# Editing a minibinder against an AlpA family phage regulatory protein

The target is an AlpA family phage regulatory protein from Acinetobacter.

Target sequence: MDQVIDRNENVLTESIEEPEAHSTVHIKPFLLSYNTVCKLLDIERNALRNLMKRDNQFPTPLKMGTSRQAAVYFDREEIEAWYQGFKERCRGQNEKI

Starting binder: SNPELRRELRELIRSSKEPLRDMKRELRLSKRETSSPELRRKYDALMDRADKYADKLDDALDDDPKTAIEELRRDFMEFYYEVVRALNQ

Co-folded model of the target and the binder:
């Protein structure tokens, strides 16, 4: 298992994954820029590129066109779902040996 | 009224405007690269819908924020995916 983010789990959880608090409603962006995902995972841009190559469950970015300058965004719900699955895989790996 | 929810709605609207500007820019570039009248009309229509969506975002501040956000998310993401498909063939 890659050593991607154990120390930064709280940042991602607090920033992306909102607990179900019945008394509060928080509005979150629909799309996350490439740099925002890097900040949320606390990794550099090349590390995010390598993560996408290694983890076939990592969300595919939504590129606006074919140019090299085309903007890249991620679906926030896909990033949140991936992170929850990542945490479960890390816990399952510890149990399976 | 709920001031914190309205503040969060304003932030969502602001954060949605950058992707809308980016999609319009790419649609304009793609229109310049094609001589197909059909594709040029399609890109024009998508640019017009992006402008109407920007107006819809601004109008959401006058509505109930919770209801407005749920509708805005669904419509925005469906439109965004449609533009991505059009620009990537």
């Amino acid at each position: 298992m890659d050593q991607v983010i154990d120390r930064n789990e709280n940042v991602l959880t607090e920033s992306i994954e909102e607990p179900e608090a019945h008394s509060t409603v928080h509005i979150k962006p629909f799309l996350l820029s490439y740099n925002t995902v890097c900040k949320l995972l606390d990794i550099e841009r090349n590390a995010l590129r390598n993560l996408m190559k290694r983890d076939n469950q990592f969300p595919t970015p939504l590129k606006m066109g074919t140019s090299r300058q085309a903007a890249v965004y991620f679906d926030r719900e896909e990033i949140e779902a991936w992170y929850q699955g990542f945490k479960e895989r890390c816990r399952g790996q510890n149990e399976k040996i | 009224s709920n001031p914190e929810l309205r503040r969060e709605l304003r932030e969502l609207i602001r954060s949605s405007k950058e992707p809308l500007r980016d999609m319009k820019r790419e649609l304009r570039l793609s229109k310049r690269e094609t001589s197909s009248p059909e594709l040029r009309r399609k890109y024009d229509a998508l640019m017009d819908r992006a402008d109407k969506y920007a107006d819809k975002l601004d109008d959401a501040l006058d509505d109930d924020p919770k209801t407005a956000i749920e509708e805005l998310r669904r419509d925005f993401m469906e439109f965004y995916y449609e533009v991505v498909r059009a620009l990537n063939q």

All structures and binding effects here are computed, and only experiments could confirm them.

## Facing the target's M64 loop

Problem: Binder helix 1 uses D22 to touch target A71 and hydrogen-bond to Y73, and E26 to meet target M64 and A70. Does D22->R + E26->M affect binding?

Solution: It seems to: predicted binding weakens. R22 keeps A71 but loses the hydrogen bond, and M26 only grazes M64. Either loss could matter, and the starting design remains the incumbent.

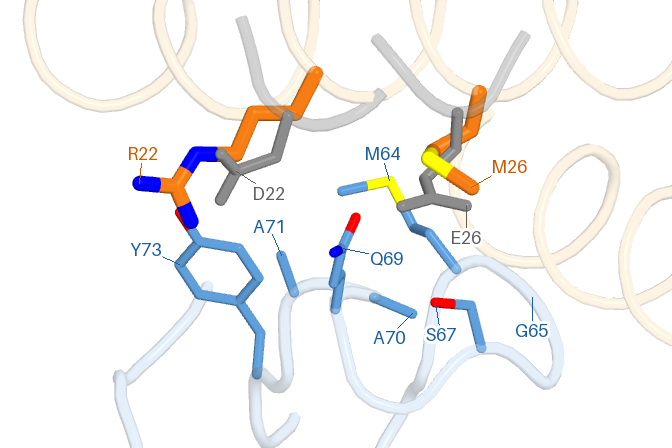
D22->R + E26->M near target M64, A70, A71 and Y73, with old side chains gray, new ones orange and target residues blue. These views use one predicted model apiece and draw its polar contacts as dashes; only those that persist from model to model count as bonds in the text.

Problem: On binder helix 3, M77 contacts target F30, L31 and D75. Binder Y80 lies against target L31, L62, M64 and Y73 and hydrogen-bonds to L62's backbone. On a budget that covers only improvements, does M77->R + Y80->E qualify?

Solution: It doesn't; predicted binding drops sharply, and the candidate cannot be placed reliably on the target. Two charges probably suit this largely hydrophobic surface poorly.

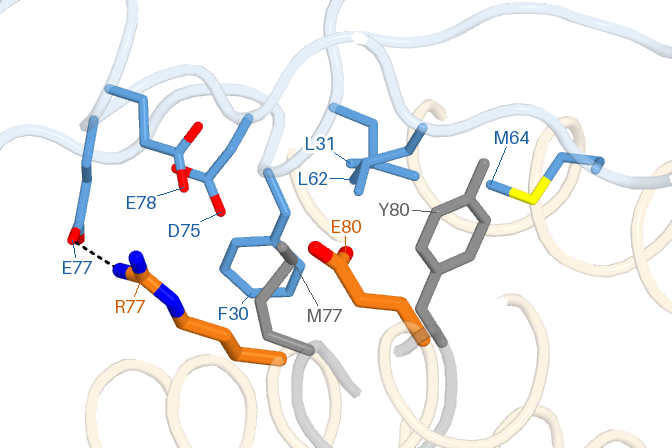
M77->R + Y80->E beside target F30, L31, L62, M64 and D75.

## Around the target's F30

Problem: L12, on binder helix 1, rests against target loop residues I27, P29 and F30. Is the binder improved by L12->V?

Solution: It appears so, in the model. V12 keeps those partners and adds K28, while binder I69 gains target F30. The shorter hydrophobic side chain may let the loop settle closer. This candidate becomes the incumbent.

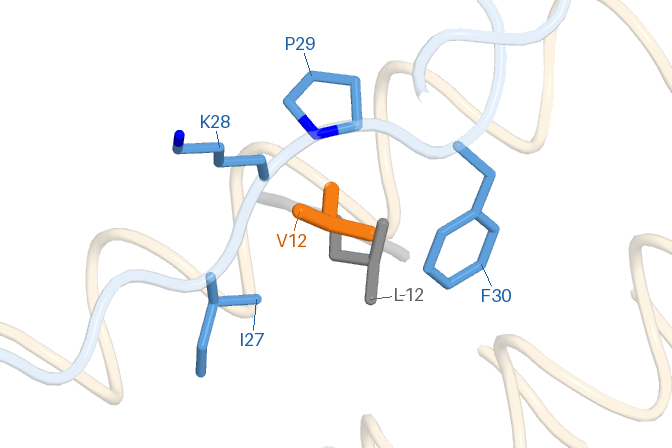
L12->V against target I27, K28, P29 and F30.

Problem: R73, on binder helix 3, touches target F30 and forms a salt bridge with target E77. Does R73->Y enhance binding?

Solution: No, it greatly reduces predicted binding. The tyrosine touches target F30, R76 and E77 and hydrogen-bonds to D75 and E77, but these neutral contacts apparently cannot replace the charge pair. Binder helix 1 also loses some loop contacts.

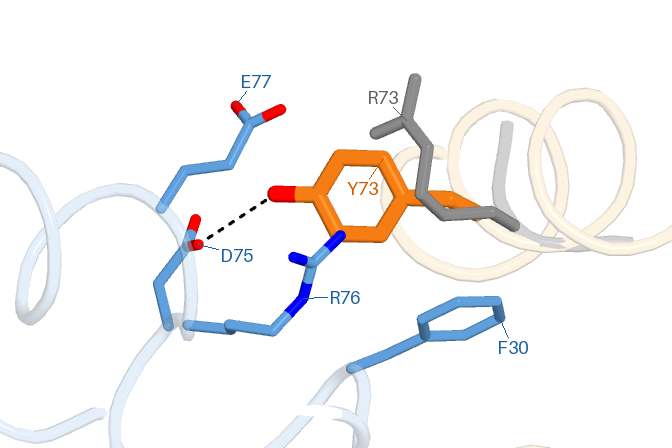
R73->Y among target F30, D75, R76 and E77.

Problem: Methionine is long and flexible like arginine, but uncharged. Does R73->M, at the same site beside target F30 and E77, compromise binding?

Solution: Yes, predicted binding is compromised, though less than with tyrosine. M73 keeps F30, the salt bridge disappears and contacts around target I27 reshuffle. Both results suggest that the positive charge matters.

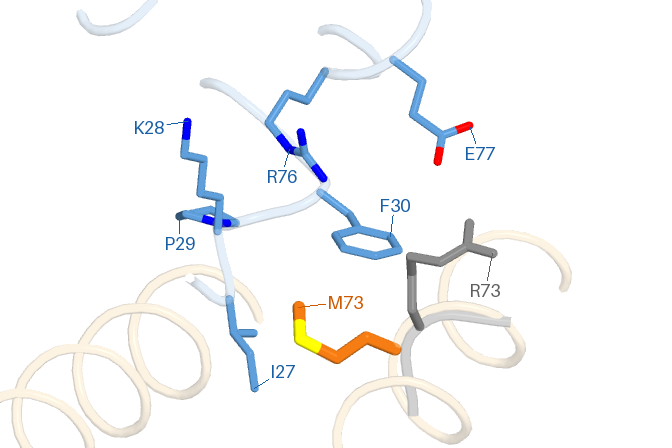
R73->M near target F30, R76 and E77.

Problem: S16, on binder helix 1, only brushes target F30. If S16->N were the only difference from the incumbent, would binding stay the same?

Solution: No, it is predicted to increase. N16 reaches target P29 and F30 and hydrogen-bonds to F30's backbone. Binder S15 gains target P29, and V83 and V84 gain target M64, while binder L5 and E8 let go. The gain may reflect this wider shift as much as the new bond. This is the new incumbent.

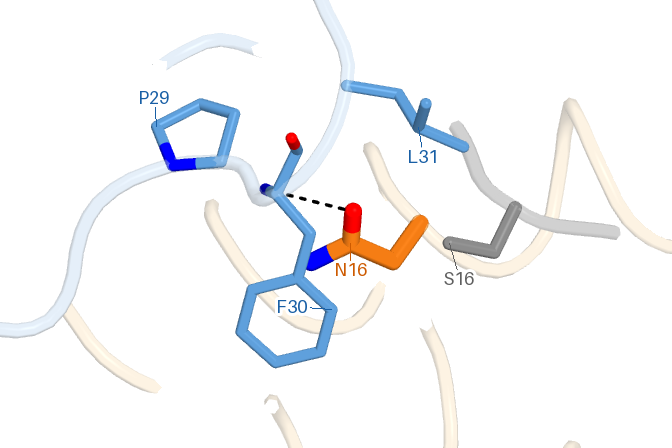
S16->N beside target P29, F30 and L31.

## The target's M64 loop and acidic patch

Problem: On binder helix 1, M23 sits against target M64, and R25 skims target Q69 and A71. Does M23->E + R25->I affect binding?

Solution: It seems to: computed binding weakens. E23 still touches M64, I25 finds no lasting partner, and binder V83 loses M64. A carboxylate is plausibly a poor neighbor for methionine, though neither edit is tested alone.

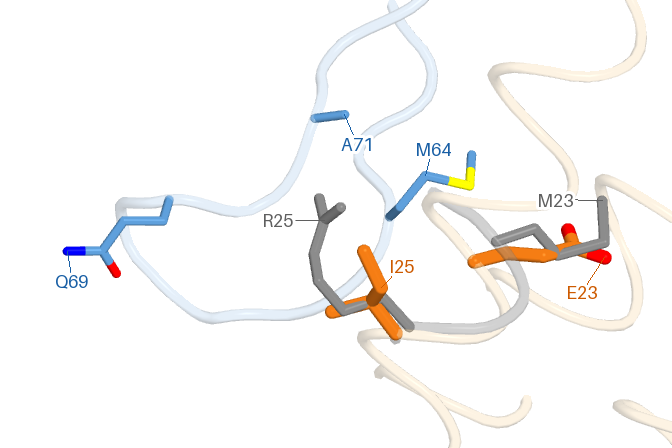
M23->E + R25->I near target M64, Q69 and A71.

Problem: Y81, on binder helix 3, touches target L62 and hydrogen-bonds to D75 and E78, while binder R25 skims target Q69 and A71. Does R25->K + Y81->H earn a place in an improvements-only budget?

Solution: It doesn't; predicted binding goes down. H81 keeps L62 but makes neither hydrogen bond, perhaps because it is too short. K25 makes no lasting contact, and its share of the loss is unknown.

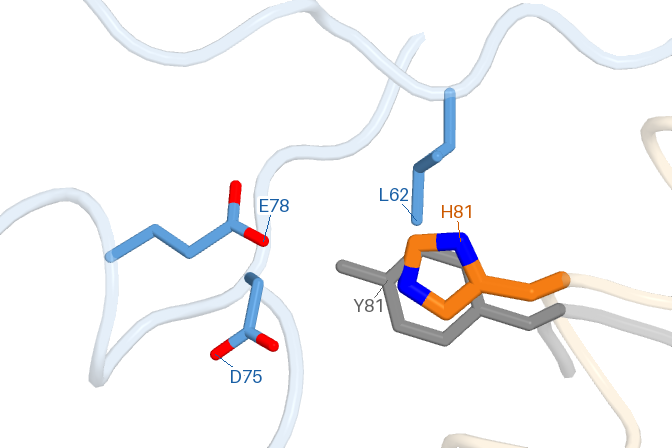
Y81->H facing target L62, D75 and E78.

Problem: Binder S15 touches target P29, and binder Y81 spans target L62, D75 and E78. Is the binder improved by S15->N + Y81->Q?

Solution: It appears not; modelled binding worsens greatly. N15 keeps P29, but Q81 holds on to nothing, and binder V83 and V84 lose target M64. Losing both the ring and its hydroxyl is the likelier cause, although the edits come together.

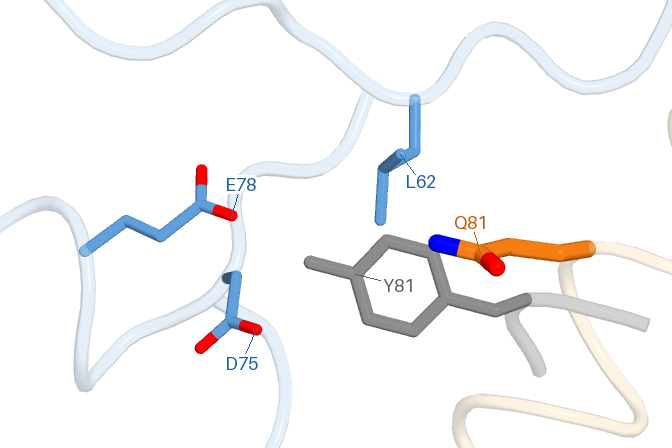
Y81->Q facing target L62, D75 and E78.

Problem: Binder M23 contacts target M64, and N88, at the end of binder helix 3, hydrogen-bonds to the backbone of target K63. Does M23->D + N88->Y enhance binding?

Solution: No, predicted binding falls steeply, with no trustworthy arrangement of the complex. A charge beside M64 or a bulky ring near K63 could be responsible.

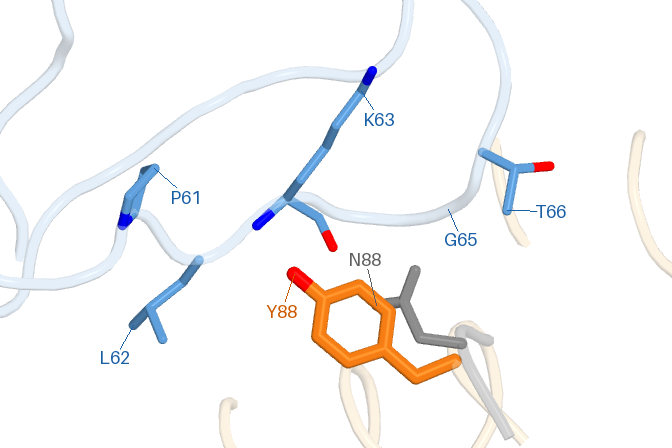
N88->Y near target L62, K63 and G65, with the candidate overlaid on the incumbent's pose.

## Helices 1 and 3 along the target's I27–L31 stretch

Problem: Binder N16 touches target P29 and F30 and bonds to F30's backbone, while binder E26 meets target M64 and A70. Does N16->S + E26->M compromise binding?

Solution: Yes, severely, according to the prediction. S16 hardly reaches F30, and binder V12 trades target I27, K28 and P29 for F30. M26 keeps both partners. Undoing the earlier gain probably contributes, but E26->M has now appeared in two losing pairs and is suspect too.

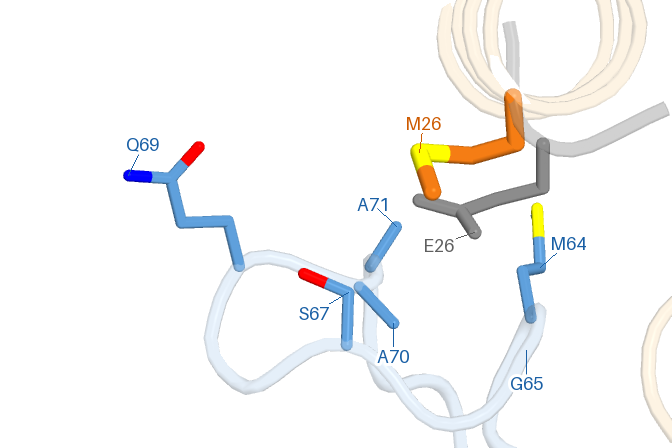
E26->M beside target M64 and A70.

Problem: In the N16-bearing incumbent, binder R73 touches target F30 and pairs with E77, but also lies near the like-charged target R76. With R73->Y as the only difference, would binding stay the same?

Solution: No, it is again predicted to decrease sharply. The tyrosine touches F30 and E77 without a salt bridge. That bridge seems worth more than any relief from repulsion.

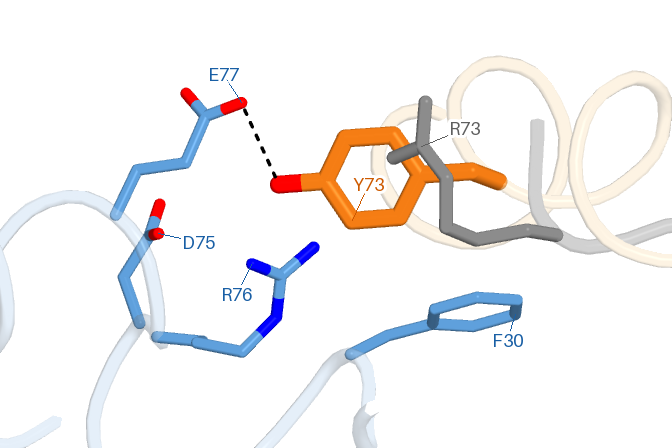
R73->Y near target F30, D75, R76 and E77.

Problem: Alanine lacks the amide that binder N16, lying against target P29 and F30, uses to bond to F30's backbone. Does N16->A affect binding?

Solution: It doesn't appear to, in the model. A16 only grazes F30, but binder L5 and E8 regain target H26 and I27 contacts, which may compensate. The N16 hydrogen bond therefore looks dispensable. The incumbent stays.

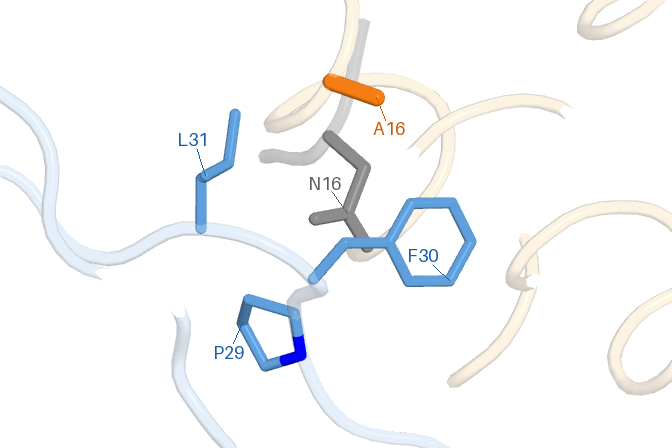
N16->A beside target P29, F30 and L31.

Problem: R14, on binder helix 1, has no lasting target contact. If only improvements get funded, does R14->W qualify?

Solution: It doesn't; predicted binding is about flat. W14 finds no partner either, so its large ring probably has nothing to cover. The arginine stays.

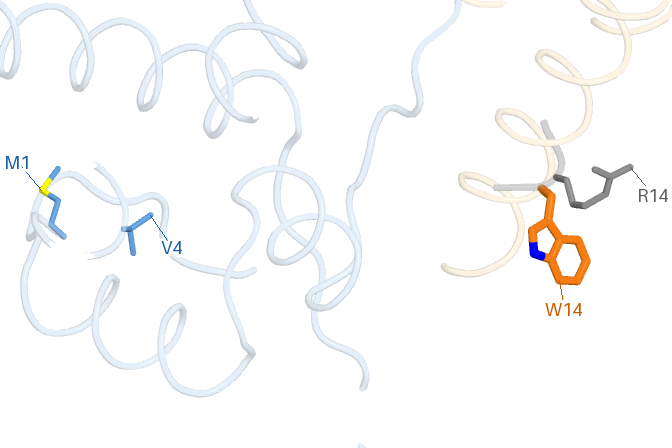
R14->W with target M1 and V4.

Problem: E11, on the same binder helix, also lacks a steady partner. Is the binder improved by E11->I?

Solution: It appears not; the prediction scarcely changes. I11 stays clear of the target, and hydrophobicity presumably earns nothing without a surface to bury. The glutamate stays.

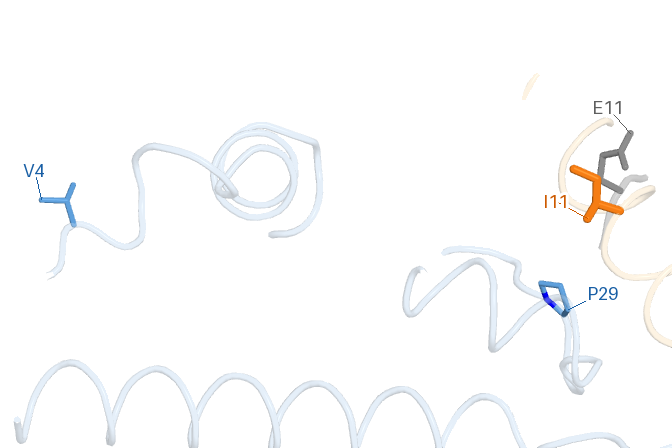
E11->I with target V4 and P29.

Problem: F76, on binder helix 3, nestles against target F30 and L31. Does F76->R enhance binding?

Solution: No, it greatly reduces predicted binding. The arginine keeps F30 and forms salt bridges with target D75 and E77, but leaves L31. Binder M77 loses target F30 and L31, and binder Y80 loses target M64. The new charge pairs apparently cannot pay for the disrupted hydrophobic core.

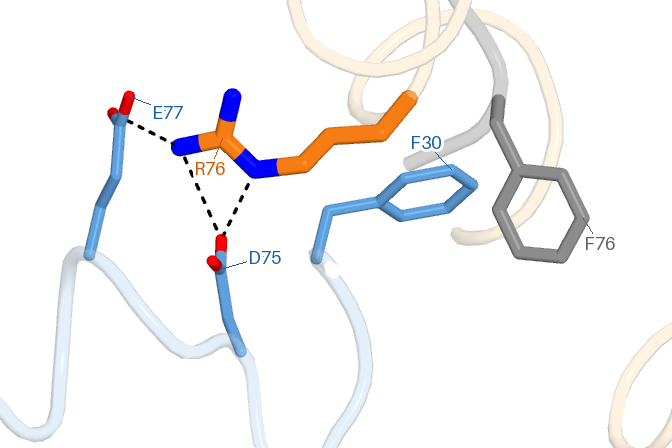
F76->R near target F30, D75 and E77, with the old binder overlaid on the new pose.

Problem: On binder helix 3, K66 touches target S23 and V25, and I69 touches target I27. Does K66->R + I69->T compromise binding?

Solution: No, predicted binding is essentially intact. R66 only brushes V25, while T69 keeps I27. This edge seems tolerant, but neither edit is carried forward.

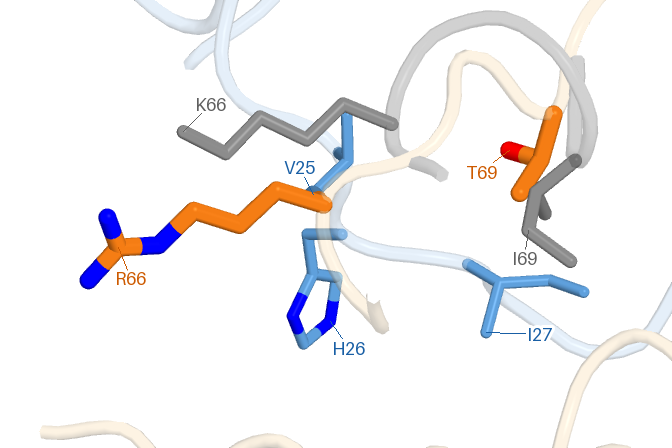
K66->R + I69->T near target V25, H26 and I27, with the old binder overlaid on the new pose.

Problem: Binder E8, on helix 1, now has no steady partner, and binder F76 lies against target F30 and L31. If E8->R + F76->Y were the only difference from the incumbent, would binding stay the same?

Solution: No, it is predicted to increase. Y76 preserves the aromatic contacts with F30 and L31, R8 makes no lasting contact, and binder K66 gains target I27. The contacts don't clearly explain the gain, and neither edit can take sole credit. Both enter the incumbent.

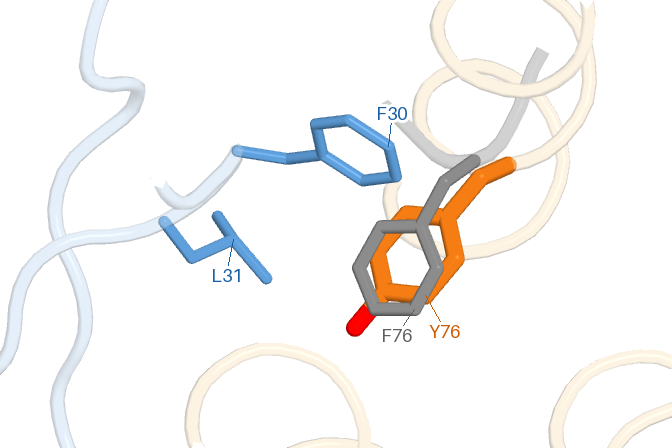
F76->Y against target F30 and L31.

Problem: Binder R73 touches target F30 and pairs with E77, and binder M77 covers target F30, L31 and D75. Does R73->Y + M77->V affect binding?

Solution: It seems to: predicted binding weakens greatly. The tyrosine keeps F30 and E77 and hydrogen-bonds to target D75, but the salt bridge is gone. V77 loses L31 and hardly reaches F30 or D75. Since R73->Y was already costly alone, valine's share is uncertain.

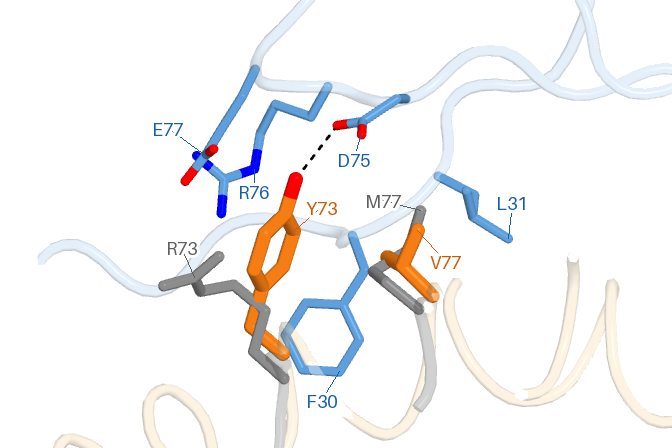
R73->Y + M77->V among target F30, L31, D75, R76 and E77.

## The whole interface

The best design carries E8->R + L12->V + S16->N + F76->Y and is predicted to bind far better than the start, with a confidently modelled interface.

Best binder: SNPELRRRLREVIRSNKEPLRDMKRELRLSKRETSSPELRRKYDALMDRADKYADKLDDALDDDPKTAIEELRRDYMEFYYEVVRALNQ

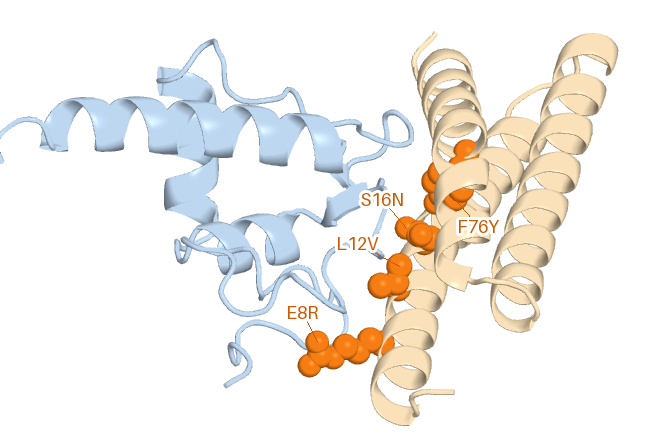
The final complex, with the target pale blue, the binder pale orange and side chains that differ from the start as orange spheres.

The predictions favor a hydrophobic center on binder helix 3: an aromatic at 76 and methionine at 77 over target F30 and L31, with Y80 reaching L62 and M64. Beside it, they favor binder R73 for its salt bridge to target E77, and binder Y81 for touching target L62 while hydrogen-bonding to D75. Support for M77, Y80 and Y81 comes from paired edits only.

On binder helix 1, they favor compact valine at 12 against the target's I27–P29 loop, and asparagine at 16, where alanine does about as well. Binder D22, M23, E26 and N88 are worth keeping around the target's K63–Y73 stretch, again on paired evidence.

The predictions argue against removing the charge at binder 73, placing charges at 76, 77 or 80, and putting acids at 23. Extra hydrophobicity at binder 11 or 14 brings no predicted benefit.